# Fitting a helical minibinder to a polyketide cyclase

How does a small protein grip a surface that is both greasy and charged? This site on a polyketide cyclase from Gammaproteobacteria mixes exposed aromatic and aliphatic side chains with flexible lysines, mostly on loops. A binder has to cover the oily parts without stranding charges away from water.

The target sequence is: MLSIPFTVRRSIEIDKPPDSIFTSISDFNTWRSWSPWLSQEPECPVEIGGVPGKPGHKQSWDGKKIGSGHMELSTVVPGQTLEYDLSFVKPWKSQSKAAFEFEQEGQATRVTWSMEGTLPIFLFFMKKKMSAMVAKDYERGLAMLKKLLEAET

The starting binder, 64 residues with two helices, is: NPPPTRSESIFMLMEGARASFIAIMKDGSISDEDKAEVAADFRDFSENHFKLYLDAVAEERAAQ

All structures and outcomes here are computed predictions, and none has been confirmed by experiment. Each design is built on, and compared with, the best so far: the working design. Mutations are always in the binder.

## Glu8Gln and Glu37Gln

Glu8Gln with Glu37Gln leaves predicted binding about the same. Position 8 has no lasting target contact in either form, and position 37 only grazes the target's Met1.

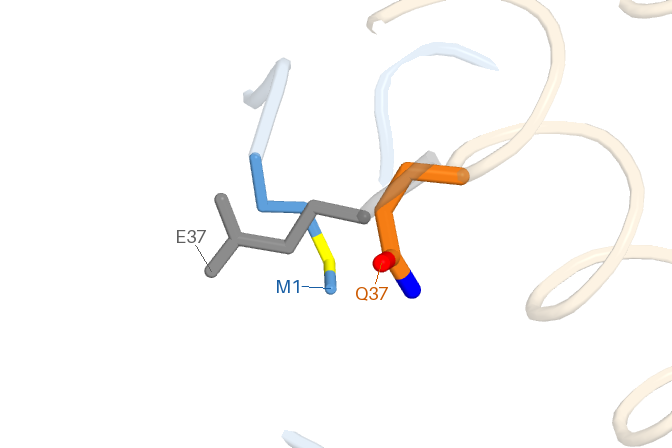
Glu37Gln beside target Met1, with the old side chain gray, the new one orange and target residues blue. Each close-up shows one of several predicted models, with close polar atoms joined by dashes; the discussion ignores those that don't recur across predictions.

## Ile30Glu and Glu37Asn

With Ile30Glu and Glu37Asn, the binder is predicted to hold about as well as before. Glu30, in the binder's loop, settles against target Leu2, which isoleucine only brushed, while Asn37 loses touch with target Met1.

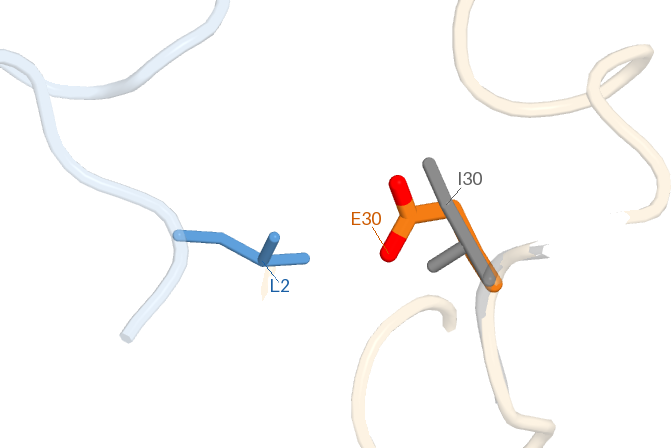
Ile30Glu next to target Leu2.

## Asp41Thr

Asp41Thr, in the second helix, is predicted to bind more tightly. Aspartate lay against target Phe122; threonine also reaches the target's Met1, Trp92 and Pro120. Such nonpolar surroundings probably suit a small, neutral, methyl-bearing side chain better than a carboxylate. This becomes the working design.

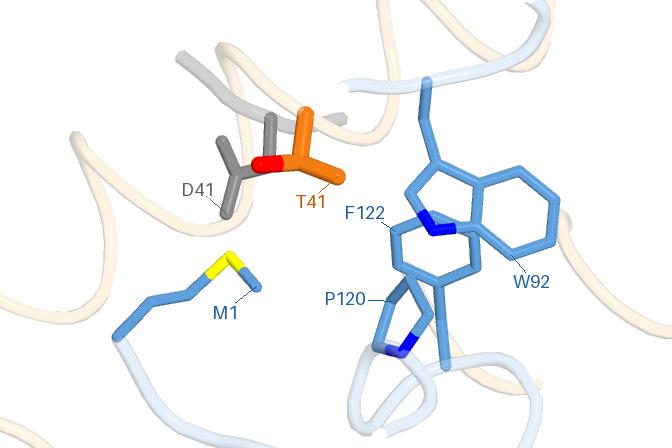
Asp41Thr among target Met1, Trp92, Pro120 and Phe122.

## Glu37Lys

Glu37Lys is predicted to bind more weakly. In the working design, Glu37 rests on target Met1 and hydrogen-bonds to its backbone. Lysine keeps neither interaction, which may explain the loss.

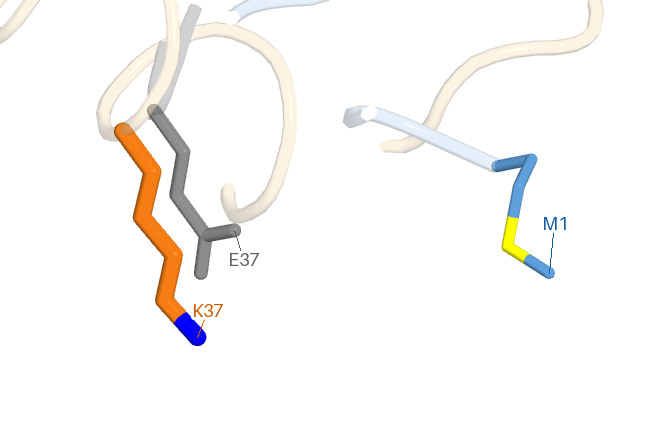
Glu37Lys near target Met1.

## Glu37Val

The Glu37Val design is also predicted to bind more weakly. Valine still touches target Met1, but its side chain cannot hydrogen-bond, suggesting that the polar interaction matters in this version of the binder.

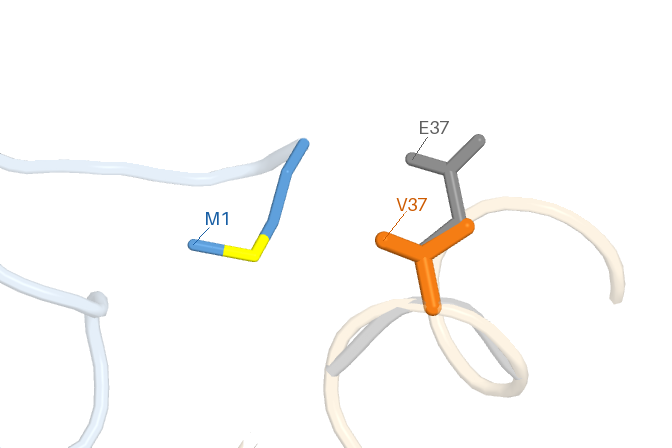
Glu37Val beside target Met1.

## Arg6Lys, Ala17Arg and Glu59Gly

Together, Arg6Lys, Ala17Arg and Glu59Gly are predicted to bind far more weakly, and no reliable bound arrangement emerges. Ala17 sat against target Phe122, where arginine may not fit. Glycine removes Glu59's salt bridge to target Lys65, a residue Arg6 only skimmed. The blame cannot be pinned on one mutation.

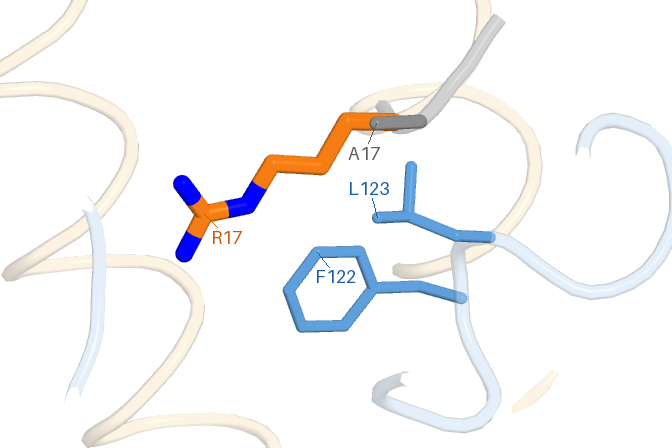
Ala17Arg, overlaid on the earlier pose, with target Phe122 and Leu123.

## Leu13Glu, Glu37Thr and Thr41Gly

Combining Leu13Glu, Glu37Thr and Thr41Gly gives much weaker predicted binding, leaving the binder's placement uncertain. Any of them could contribute: a charge replaces the leucine against target Met126, the glutamate bonded to target Met1 disappears, and glycine strips away Thr41's side chain while possibly loosening the helix.

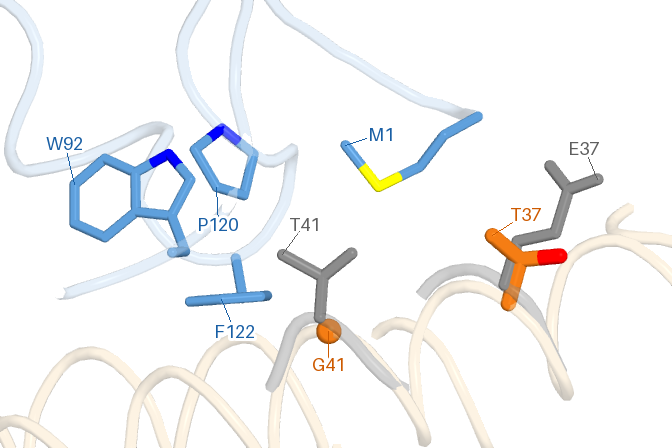
Thr41Gly and Glu37Thr, overlaid on the earlier pose, with target Met1, Trp92, Pro120 and Phe122.

## Leu52Thr

With Leu52Thr, the binder is predicted to bind more weakly. Leucine only brushed the target's Lys64 and Lys65, and threonine makes no lasting contact. So small a difference explains little; threonine's poorer helix preference may play a part.

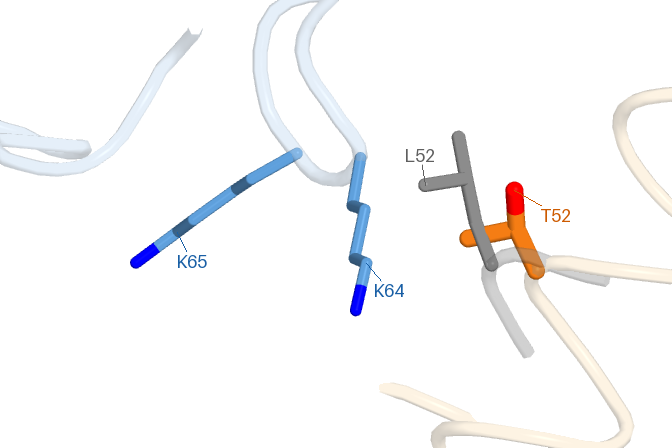
Leu52Thr near target Lys64 and Lys65.

## Asn48Phe and His49Tyr

The pair Asn48Phe and His49Tyr is predicted to bind more tightly. Phe48 gives up asparagine's hydrogen bond to the backbone of target Pro91, but spreads across the target's Lys65, Ile66 and Pro91. Tyr49 keeps histidine's contact with target Trp92 and trades target Pro91 for Met130.

Broader nonpolar contact plausibly outweighs the lost hydrogen bond and the binder's vanished Glu59 salt bridge. Both mutations enter the working design.

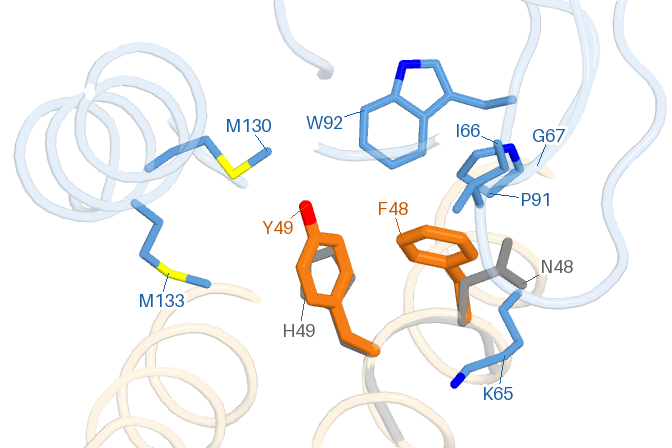
Asn48Phe and His49Tyr with target Lys65, Ile66, Pro91, Trp92 and Met130.

## Asp44Met

Asp44Met makes little difference to predicted binding. Aspartate grazed target Pro91, and methionine merely skims the target's Val89, Pro91 and Trp92, apparently burying too little to matter.

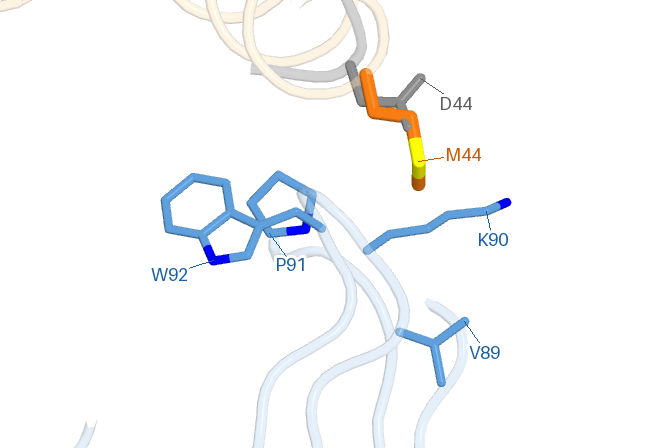
Asp44Met near target Val89, Pro91 and Trp92.

## Leu13Ser, Tyr49Phe and Lys51Glu

Predicted binding holds steady with Leu13Ser, Tyr49Phe and Lys51Glu. Of Leu13's broad target patch, serine keeps only Met126. Phe49 shifts from the target's Trp92 and Met130 to Pro91, and position 51 loses a faint contact with target Lys64. Tyrosine's hydroxyl seems dispensable, at least in this combination.

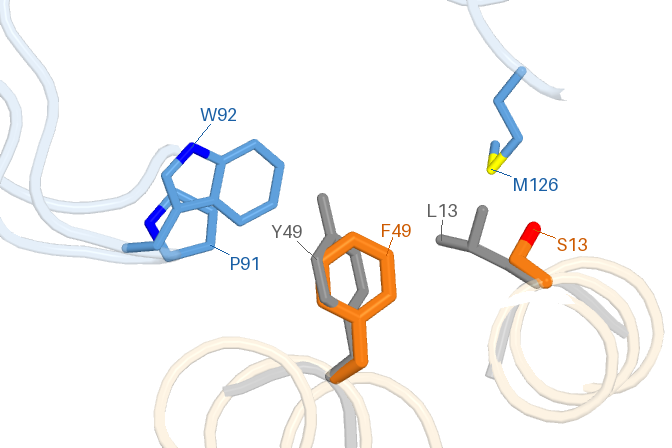
Leu13Ser and Tyr49Phe with target Pro91, Trp92 and Met126.

## Ser9Arg, Glu15Leu and Ile30Leu

A design carrying Ser9Arg, Glu15Leu and Ile30Leu is predicted to bind more weakly. Arg9 loses serine's light touch on the target's Lys129 and Met133, position 15 stays clear, and Leu30 still meets target Leu2. Elsewhere, binder Arg6 approaches the like-charged target Lys65, but the contacts reveal no clear cause.

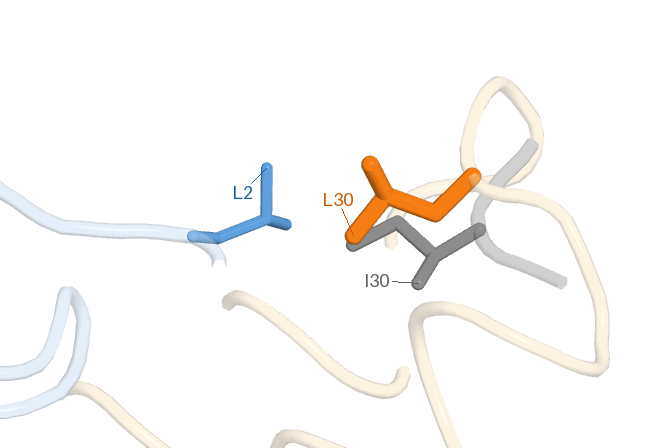
Ile30Leu beside target Leu2.

## Thr41Arg

Thr41Arg is predicted to bind more weakly. Arginine keeps the target's Met1 and Phe122 but loses Trp92 and Pro120. As with the original aspartate, a charged side chain seems a poorer match for this nonpolar niche.

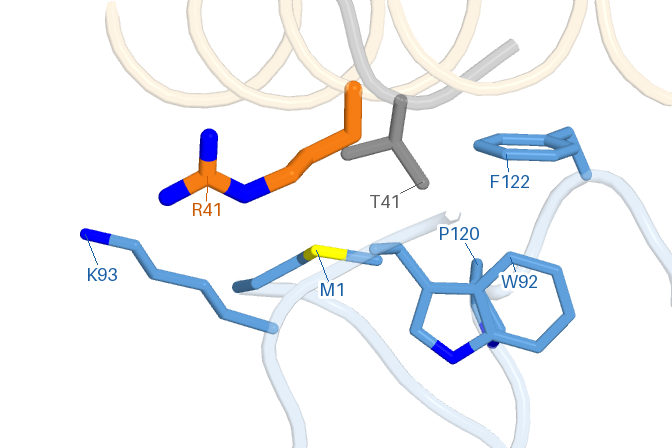
Thr41Arg with target Met1, Trp92, Lys93, Pro120 and Phe122.

## Leu13Ala

Leu13Ala leaves predicted binding essentially unchanged. Leucine touched the target's Leu123, Met126, Lys129, Met130 and Met133, whereas alanine reaches only Met126. Those extra contacts may be worth little, or small gains elsewhere may offset their loss.

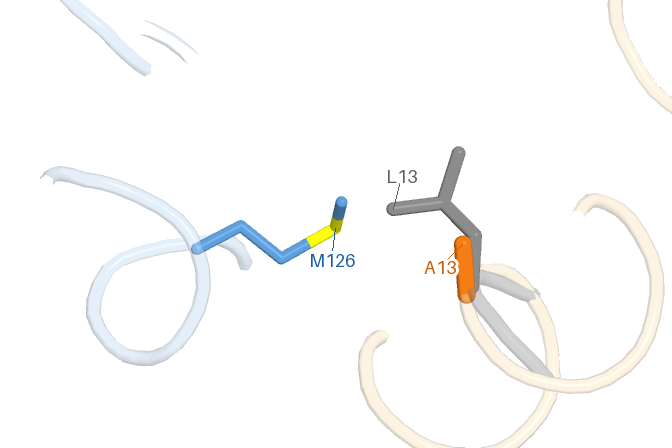
Leu13Ala beside target Met126.

## Val38Ile

The Val38Ile design is predicted to bind about as tightly as the working design. Isoleucine keeps target Ile121 and adds target Leu2, but binder Ile30 lets go of Leu2, so one contact may simply replace another.

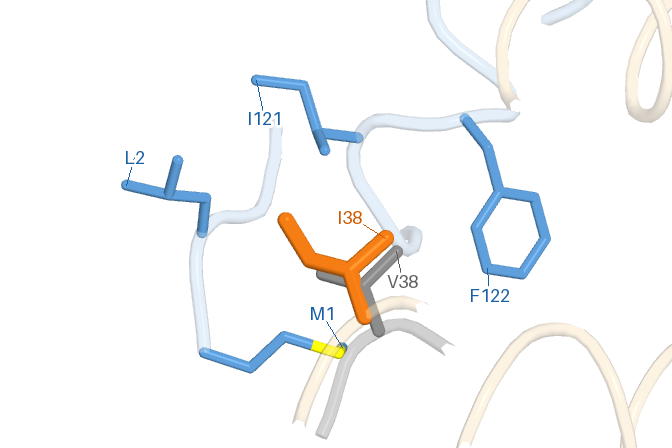
Val38Ile with target Met1, Leu2, Ile121 and Phe122.

## Phe48Asp and Lys51Asp

With Phe48Asp and Lys51Asp, the binder is predicted to bind far more weakly. Asp48 touches the target's Lys90 and Pro91 but abandons Lys65 and Ile66, while Asp51 loses a marginal contact with target Lys64. Losing the ring is the likelier cause, though it is not tested alone. Evidently, nearby lysines do not guarantee that acids will help.

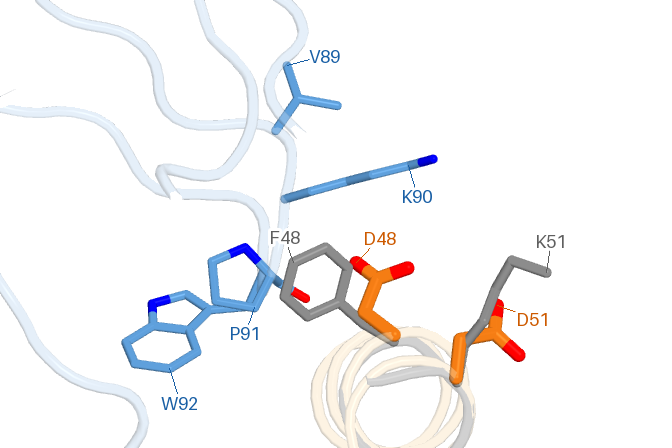
Phe48Asp and Lys51Asp with target Val89, Lys90, Pro91 and Trp92.

## Gly16Arg, Ser20Phe and Glu37Lys

The combination of Gly16Arg, Ser20Phe and Glu37Lys is predicted to bind more tightly. In the first helix, Arg16 lies against target Phe125, where glycine only grazed target Phe122 and Met126. Phe20 extends serine's contact with target Phe122 to Phe124 and Phe125, plausibly forming an aromatic cluster.

Lys37 rests on target Met1. This mutation lowered predicted binding on its own earlier, but Glu37 now makes only a glancing contact, so there may be less to lose. No single mutation can claim the gain, and all three are kept.

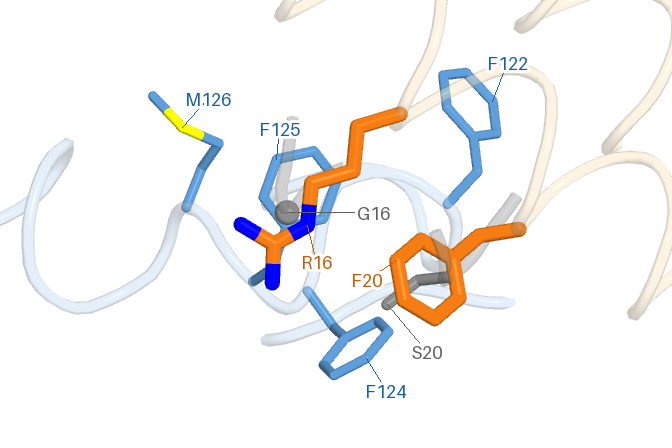
Ser20Phe and Gly16Arg with target Phe122, Phe124, Phe125 and Met126.

## The resulting binder

This last design is the best overall. It carries Gly16Arg, Ser20Phe, Glu37Lys, Asp41Thr, Asn48Phe and His49Tyr, has a confidently modelled interface, and is predicted to bind far more tightly than the start.

Its sequence is: NPPPTRSESIFMLMERARAFFIAIMKDGSISDEDKAKVAATFRDFSEFYFKLYLDAVAEERAAQ

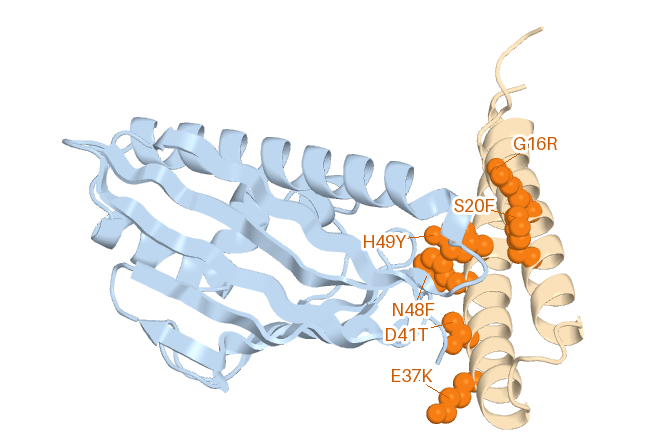
The final complex, with the target pale blue, the binder pale orange and side chains that differ from the start as orange spheres.

## What this target wants

The predictions favor nonpolar cover around target Phe122, supplied by the binder's Phe20, Ile24, Val38, Thr41, Phe42 and Phe45. Position 41 does best with small, neutral threonine, which also reaches target Trp92 and Pro120. Aromatic rings at binder positions 48 and 49 suit the region around target Pro91, while Phe20 and the long Arg16 cover target Phe125. Support for these pairs comes from combined mutations.

Binder position 13 tolerates small side chains, 38 takes valine or isoleucine, and 44 accepts aspartate or methionine. The preference at 37 appears to depend on the rest of the interface.

The predictions argue against aspartate or arginine at 41 and threonine at 52. More tentatively, since each came with other changes, they discourage an acid in place of Phe48 or Leu13, a bulky residue at 17, and glycine in the second helix.